# Reading an antibody interface on an AlpA family regulator

The target is an AlpA family transcriptional regulator from Cardiobacterium hominis. Its modeled binding site combines helical surfaces with loops, one of them rich in proline.

Target sequence: MIRNISRKEFAARAGLSLRTFDQMIANGQVPTGRKIGSRRFWLEPVVDAWIIRAAGHPYPAPELPEALQAELDDALKNLREAPRDNQPMPA

The binder is an antibody Fv with this starting sequence: VH: EVQLQQPGPVLVKPGASVRMSCKASGYTFTDYYMNWVKQSHGKSLEWIGIIRPKGGITKYNQKFKGKATLTVDTSSSTAYMELNSLTSEDSAVYYCTRDLGKGIPYYGLDYWGQGTSVTVSS VL: DVVLTQTPLSLPVNIGDQASISCKSTKSLLNIFGQNLLDWYLQKPGQSPQLLIYLASNRASGVPDRFSGSGSGTDFTLKISRVEAEDLGVYYCFQNLGDVTFGSGTKLEIK

Predicted structure:
Amino acid sequence: MIRNISRKEFAARAGLSLRTFDQMIANGQVPTGRKIGSRRFWLEPVVDAWIIRAAGHPYPAPELPEALQAELDDALKNLREAPRDNQPMPA
Amino acid sequence: EVQLQQPGPVLVKPGASVRMSCKASGYTFTDYYMNWVKQSHGKSLEWIGIIRPKGGITKYNQKFKGKATLTVDTSSSTAYMELNSLTSEDSAVYYCTRDLGKGIPYYGLDYWGQGTSVTVSS
Amino acid sequence: DVVLTQTPLSLPVNIGDQASISCKSTKSLLNIFGQNLLDWYLQKPGQSPQLLIYLASNRASGVPDRFSGSGSGTDFTLKISRVEAEDLGVYYCFQNLGDVTFGSGTKLEIK
Repeated sequence: MIRNISRKEFAARAGLSLRTFDQMIANGQVPTGRKIGSRRFWLEPVVDAWIIRAAGHPYPAPELPEALQAELDDALKNLREAPRDNQPMPA
Repeated sequence: EVQLQQPGPVLVKPGASVRMSCKASGYTFTDYYMNWVKQSHGKSLEWIGIIRPKGGITKYNQKFKGKATLTVDTSSSTAYMELNSLTSEDSAVYYCTRDLGKGIPYYGLDYWGQGTSVTVSS
Repeated sequence: DVVLTQTPLSLPVNIGDQASISCKSTKSLLNIFGQNLLDWYLQKPGQSPQLLIYLASNRASGVPDRFSGSGSGTDFTLKISRVEAEDLGVYYCFQNLGDVTFGSGTKLEIK
């Protein structure tokens, strides 16, 4: 069963403060995820792939469906191209 | 208690292949990546590659592409490395070590096997 | 490839001395999260390597507080405040940002 990961849990797994994580969402630096009502969530493989790629580890990530891979690639591009002032701060 | 169990020393002839195991216990095998590392006598450590047990997806150090093949058997919680076309330069101790737990921040290569010594001699 | 250069290669000490080991990287090991992807490992004689420090400065579980790691970017230091006999062996730095490499090793030995 593929788990849905909340905003709070995603930030915790990445080792980021929720404030920093929310700013990254606003800057398009996190995959879009899915909304149900007012809540946003992510499929766990997307979370795992983002953490590995954003942290810079040279490891294989979970395979993702094409649409989710595109969302991930867009987020990572925005993260890598951001001005220094918009880079995430460590938790 | 986390353990990575590797077989004892092996002696093989040049040109042959060897397949060594790394049996994991004390944790959920599919939640962690498995690395393989080579240590030649009197030399530093060299990273061979890594496998993600879920899906069997690998990445290799370019130096070891074509030399090493990493696989897993998730039903037995065992990782494998095969070395082909052995030469004396392949004589070394080979370690398995786990990395990056699912849902857990990075904590380094926190557990290592005891190593398998491979000696290639004619 | 990222090269990790350790100095010294051999470090003779007396029990109770402070020891300091340097690791220099040809590229910054600071990732976009502000983490330094640099670990320290100790290989005692006849044993497998064991994790001491991860992410430059965090002690692994069970590692005594006489071990400390510091540094950022390209320059890193491992310090042992009071060397004990069980600390003898070869120390390796390690990085896994972009590629995966080990340092050349520093042998800590008794004078």

All structures and effects on binding are computed estimates, untested by experiment. Numbering runs sequentially along each chain rather than following an antibody scheme. Binder residues are marked heavy or light, and each round is compared with the working design, the best one so far.

## Around the CDR1 loops

Q: In round 1, where does N to M at light position 31 stand relative to the working design?

A: Far behind it in predicted binding. Light N31 rests against target A55 and hydrogen bonds to its backbone, whereas the variant has no reliable pose. Methionine lacks the amide that makes this bond, which may explain the loss.

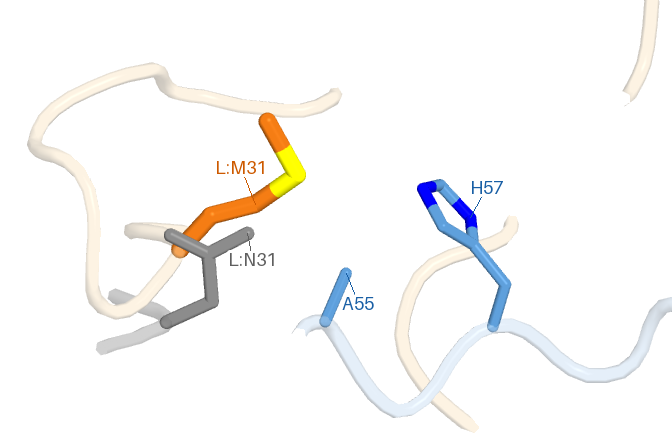
N to M at light 31 near target A55 and H57, with the old side chain gray, the new one orange and target residues blue. The close-ups each come from a single predicted structure, whose polar contacts are dashed; the text follows the consensus of the predictions, so the two can differ.

Q: Is round 2, Y to A at heavy position 33, an upgrade?

A: No, it is a large predicted downgrade. Heavy Y33 lies against target I52 and P60 and hydrogen bonds to the P60 backbone. With alanine, the binder cannot be placed confidently, probably because a methyl group replaces neither ring nor hydroxyl.

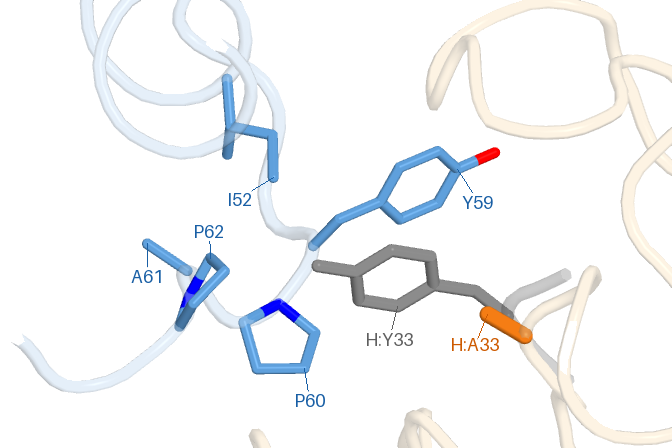
Y to A at heavy 33, near target I52, Y59 and P60.

Q: Should round 3, Y to T at heavy position 33 with N to Y at light position 31, be considered a downgrade?

A: Yes, a severe one is predicted. Both original side chains hydrogen bond to the target backbone, and no dependable pose emerges with their replacements. Each edit's share of the loss is unknown.

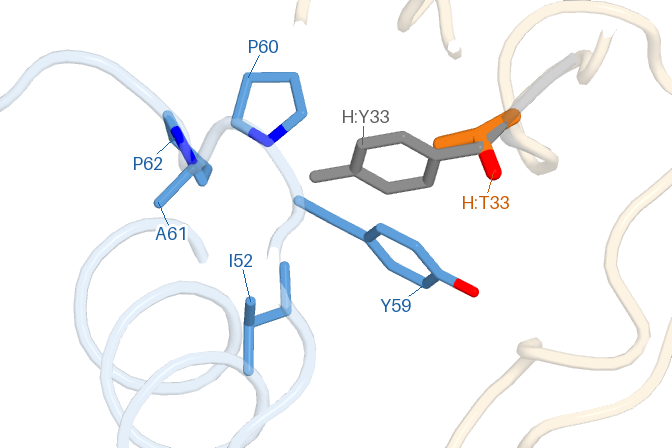
Y to T at heavy 33, laid onto the earlier pose near target I52, Y59 and P60.

Q: In round 4, does F to A at light position 33 improve recognition of the target?

A: No, predicted recognition worsens. Light F33 sits among target L16, W50, A54 and A55, while alanine only grazes target A54 and P90. This hydrophobic patch seems to need a large side chain to cover it.

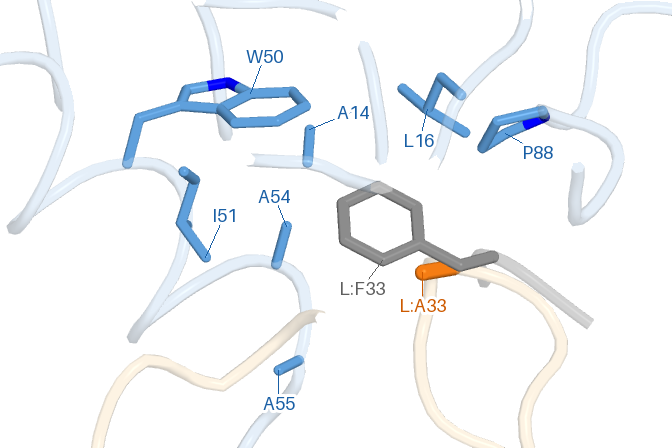
F to A at light 33, near target L16, W50, A54 and A55.

Q: How does round 5, Y to A at heavy position 33 with Y to K at heavy position 106, affect binding strength?

A: Predicted strength falls sharply. Heavy Y106 normally leans on target H57, but this variant has no trustworthy pose. The alanine edit is already very damaging alone, so the round says little about the lysine.

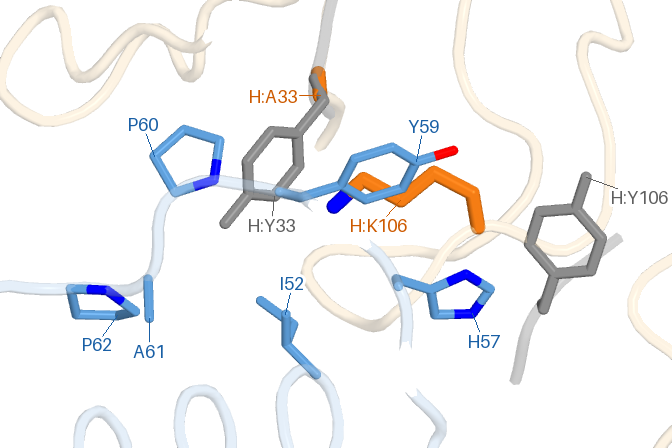
Y to A at heavy 33 and Y to K at heavy 106, laid onto the earlier pose near target H57, Y59 and P60.

Q: Where does round 6, I to S at light position 32, stand against the working design?

A: Ahead of it in predicted binding. Isoleucine touches target A54 and L79, and serine keeps only the L79 contact. The contacts do not explain the gain, though a small polar group may be easier to accommodate here. Light S32 joins the working design.

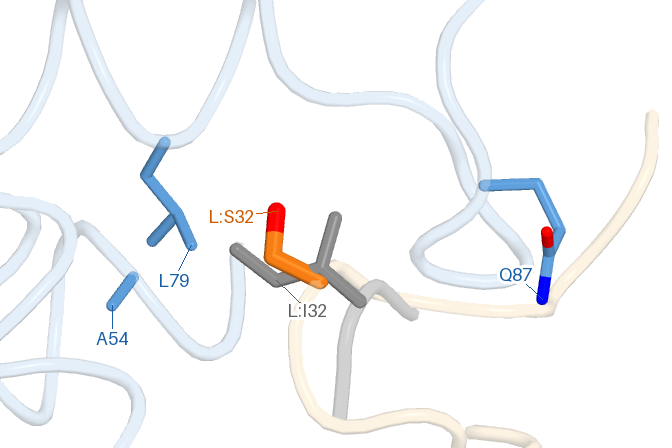
I to S at light 32, near target A54, L79 and Q87.

Q: With that serine in place, is round 7, Y to A at heavy position 33, an upgrade?

A: No, again a large predicted downgrade. The tyrosine contacts target I52, Y59 and P60, while alanine holds no lasting contact. Heavy L100 also leaves target I52, and heavy K102 loses its salt bridge to target E44. New packing by heavy R52 and Y106 apparently cannot compensate.

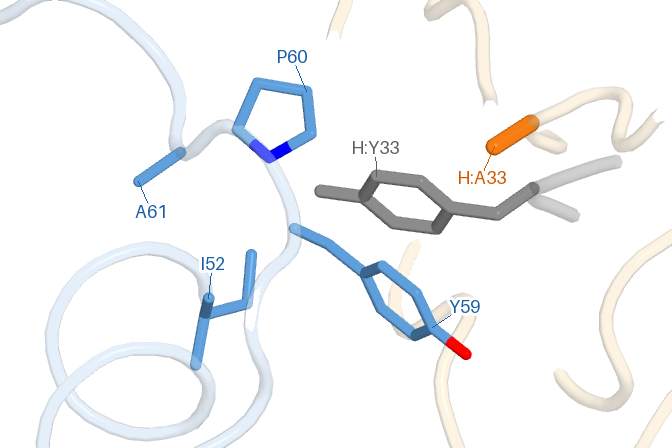
Y to A at heavy 33, beside target I52, Y59, P60 and A61.

## Heavy CDR2 and CDR3, alongside light CDR1

Q: Does round 8, K to Y at heavy position 102 with I to W at heavy position 104, count as a downgrade?

A: Yes, a predicted downgrade. Heavy Y102 trades the salt bridge with target E44 for packing on target I51 and I52. Heavy W104 reaches target A14, G15 and P90, where isoleucine only brushes target R13. The pose shifts, separating heavy L100 from target I52 and light F33 from target L16, so the added bulk may displace useful contacts.

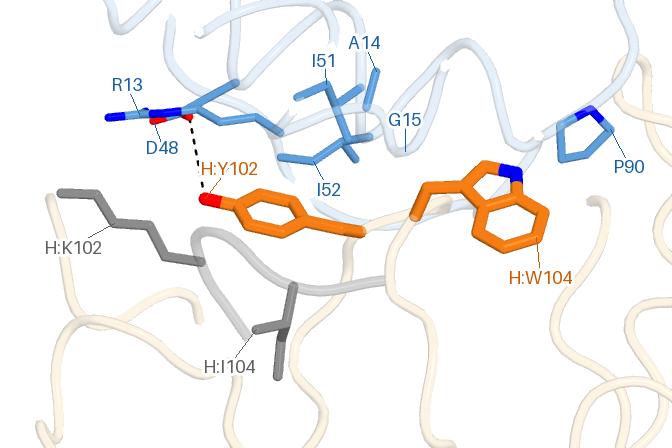
K to Y at heavy 102 and I to W at heavy 104 near target A14, I51 and I52, with the old binder laid onto the new pose.

Q: Does round 9, I to W at heavy position 57 with F to I at light position 33, improve recognition?

A: No, modeled recognition is much worse. Beforehand, heavy I57 meets target P60 and light F33 covers its hydrophobic patch. Afterward there is no convincing pose. Crowding by tryptophan, loss of the phenyl ring or both could be responsible.

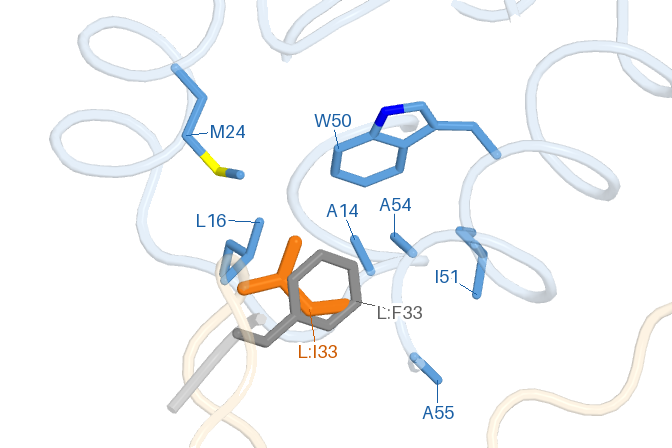
F to I at light 33, near target L16, M24, W50 and A54.

Q: What does round 10, K to W at heavy position 59 with Q to W at light position 35, do to binding strength?

A: Predicted strength drops steeply. Heavy K59 spans target P58 and P60, but tryptophan keeps only P58. Light Q35 scarcely reaches target A14, whereas light W35 lies against target A14, G15 and P90. That gain seems outweighed, since heavy L100 loses target I52 and the heavy K102 salt bridge also breaks.

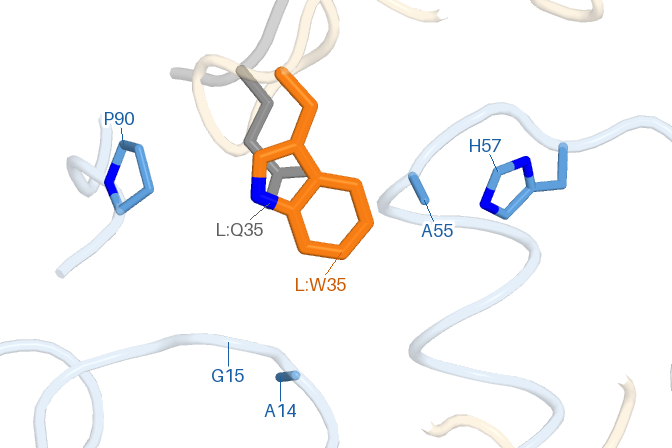
Q to W at light 35, near target A14, G15 and P90.

Q: Where does round 11, K to Y at heavy position 59 with S to V at light position 32, place the variant?

A: Behind the working design in predicted binding. Heavy Y59 keeps target P58 but loses P60, and valine touches target L79 as serine does. Either the lost proline contact or the return to a branched nonpolar residue at light 32 could matter.

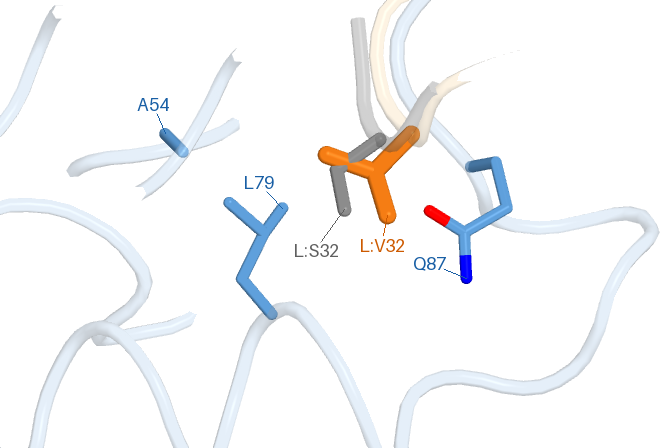
S to V at light 32, near target A54, L79 and Q87.

Q: Is round 12, I to L at heavy position 57 with G to I at heavy position 101, an upgrade?

A: Yes, a predicted upgrade. Leucine, which branches farther from the backbone, extends the contact from target P60 to A61 and P62. Heavy I101 has no steady target contact but may restrict its loop's shape. The pose shifts: heavy I104 meets target L16 and A54, and light S32 hydrogen bonds to the target L79 backbone. Meanwhile heavy Y33 loses target I52 and its hydrogen bond, and heavy R52 leaves target P62. Both edits are carried forward, and neither can be credited alone.

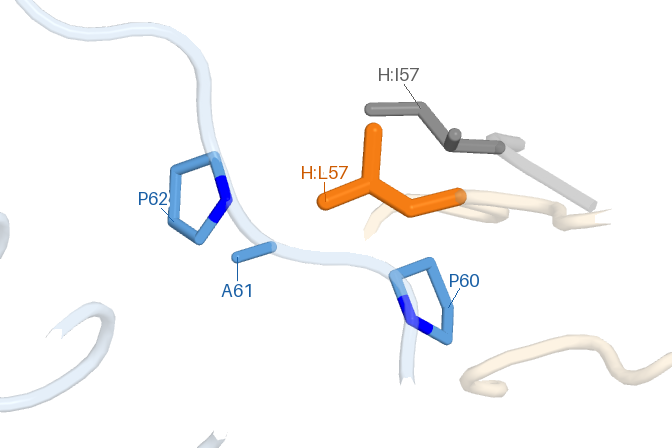
I to L at heavy 57, near target P60, A61 and P62.

Q: Should round 13, L to K at heavy position 57 with Y to K at heavy position 106, be called a downgrade?

A: Yes, the prediction is a downgrade. Heavy K57 hydrogen bonds to the target A61 backbone but packs only against P60, and heavy K106 loses target H57. Heavy Y33 and R52 regain their earlier contacts, while heavy I104 gives up its new ones. The added hydrogen bonds seem not to repay the lost packing.

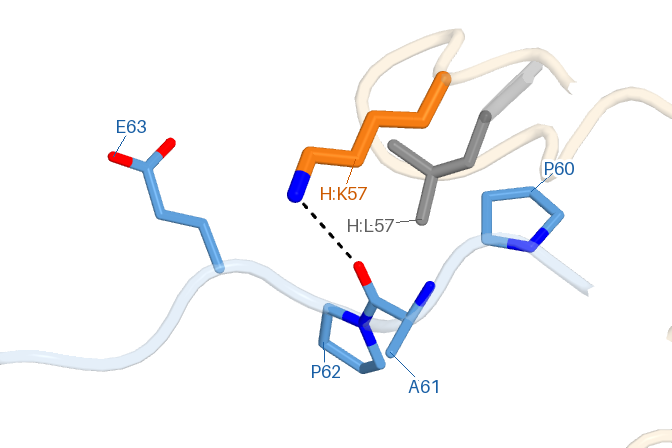
L to K at heavy 57, near target P60, A61, P62 and E63.

Q: Does round 14, K to M at heavy position 59 with F to A at light position 33, confer better recognition?

A: No, predicted recognition worsens greatly. Methionine keeps target P58 but loses P60. Light F33 contacts target L16, M24, A54, A55, L79 and P88, whereas alanine merely skims Q87 and P88. Light S32 also loses its hydrogen bond. New polar contacts, including a salt bridge from heavy R52 to target D48, appear insufficient.

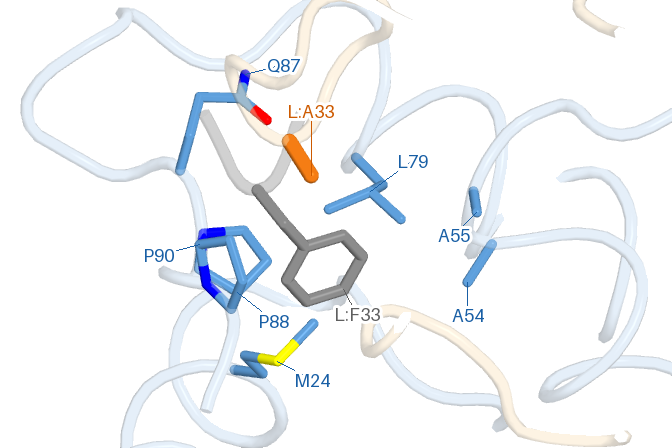
F to A at light 33, near target M24, A54, L79 and P88.

## Along the target loop from H57 to P60

Q: How does binding strength respond in round 15 to Y to R at heavy position 33 with N to H at light position 96?

A: It is predicted to decrease greatly. Arginine retains target Y59 but loses P60, and histidine swaps a hydrogen bond with target H57 for contact with P58. Heavy L57 and I104 lose packing too. Earlier rounds make the missing tyrosine a likely cause, though it is not isolated here.

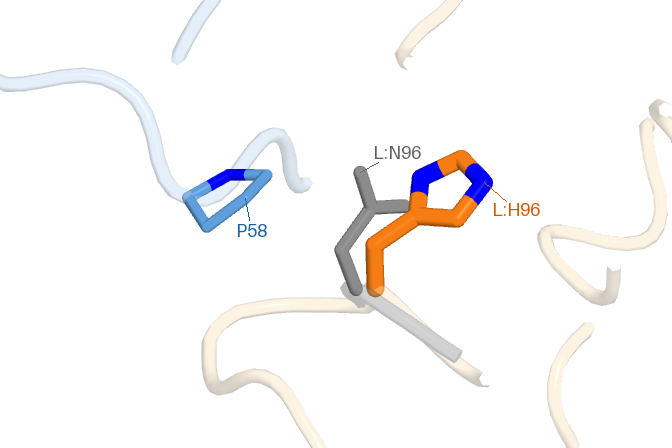
N to H at light 96 near target P58, with the old binder laid onto the new pose.

Q: Where does round 16, V to M at light position 100, stand relative to the working design?

A: Ahead in predicted binding. Both side chains touch target P58, and heavy I104 loses target A54, so the contacts offer no clear explanation. Flexible methionine may fit the proline ring more closely. Light M100 enters the working design.

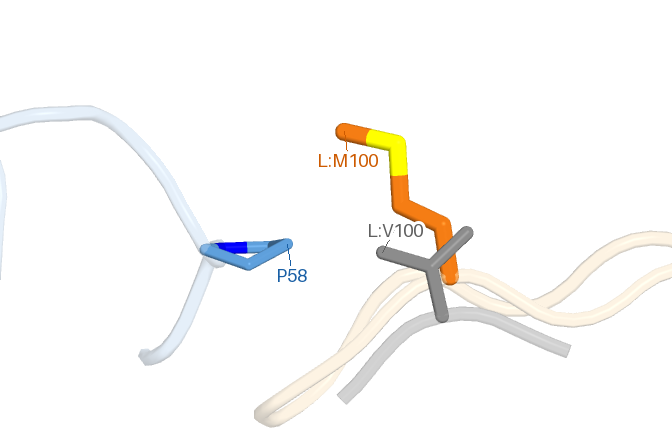
V to M at light 100, beside target P58.

Q: Is round 17, Y to K at heavy position 106 alone, an upgrade?

A: No, a large predicted downgrade. Lysine keeps the contact with target H57 and adds Y59, but the damage may lie elsewhere. Heavy L57 loses target A61, heavy P105 loses target G15, and light S32 loses its hydrogen bond. Although heavy R52 pairs with target D48, heavy K102 now sits near the like charge of target R13.

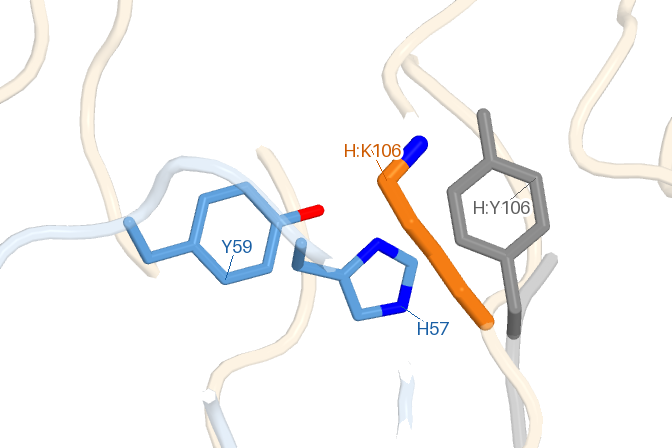
Y to K at heavy 106, near target H57 and Y59.

Q: Should round 18, N to S at light position 96, be considered a downgrade?

A: No, it is essentially a lateral move in predicted binding. Serine gives up the hydrogen bond to target H57 and touches P58, while heavy I104 gains target A55. That bond seems replaceable, and the working design keeps light N96.

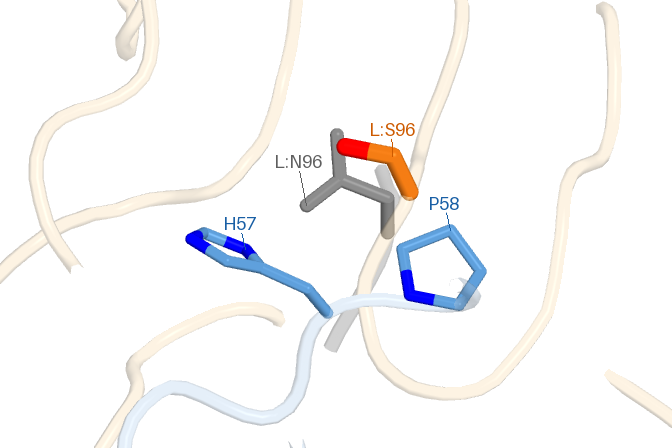
N to S at light 96, near target H57 and P58.

## The whole interface

The best design comes from round 16 and is predicted to bind far better than the start, with a confidently modeled interface. It carries I to L at heavy 57, G to I at heavy 101, I to S at light 32 and V to M at light 100.

Final sequence: VH: EVQLQQPGPVLVKPGASVRMSCKASGYTFTDYYMNWVKQSHGKSLEWIGIIRPKGGLTKYNQKFKGKATLTVDTSSSTAYMELNSLTSEDSAVYYCTRDLIKGIPYYGLDYWGQGTSVTVSS VL: DVVLTQTPLSLPVNIGDQASISCKSTKSLLNSFGQNLLDWYLQKPGQSPQLLIYLASNRASGVPDRFSGSGSGTDFTLKISRVEAEDLGVYYCFQNLGDMTFGSGTKLEIK

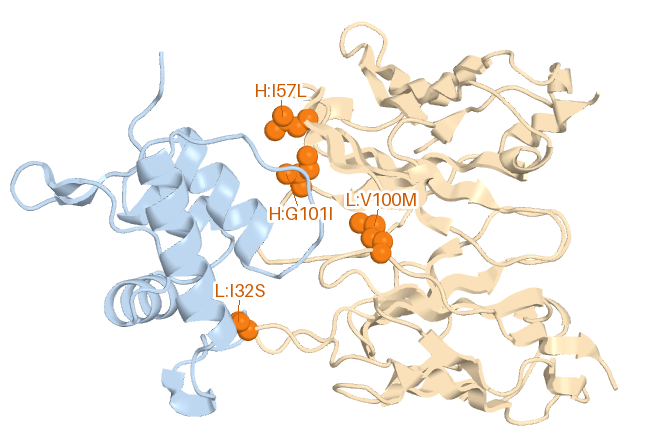
The final complex, with the target pale blue, the binder pale orange and side chains that differ from the start as orange spheres.

The predictions favor aromatic rings at three positions: heavy Y33 against target Y59 and P60, heavy Y106 against target H57, and light F33 on the hydrophobic patch around target L16 and A54. Along target P58 to P62, they favor the aliphatic reach of light M100, heavy K59 and heavy L57, although the heavy positions are tested only in paired edits, with L57 arriving alongside heavy I101.

Small polar residues are favored at light N31 and S32, which hydrogen bond to the backbone of target A55 and L79, respectively. Hydrogen bonds from heavy D99 to target Y59 and from the light G98 backbone to target G56 appear in both the starting and final models, but no edit probes them. Light 96 tolerates serine.

The predictions argue against removing the three rings or replacing light N31 with methionine. They also disfavor the tested combinations that put new bulky aromatics in heavy CDR2 or CDR3, even when these create additional contacts.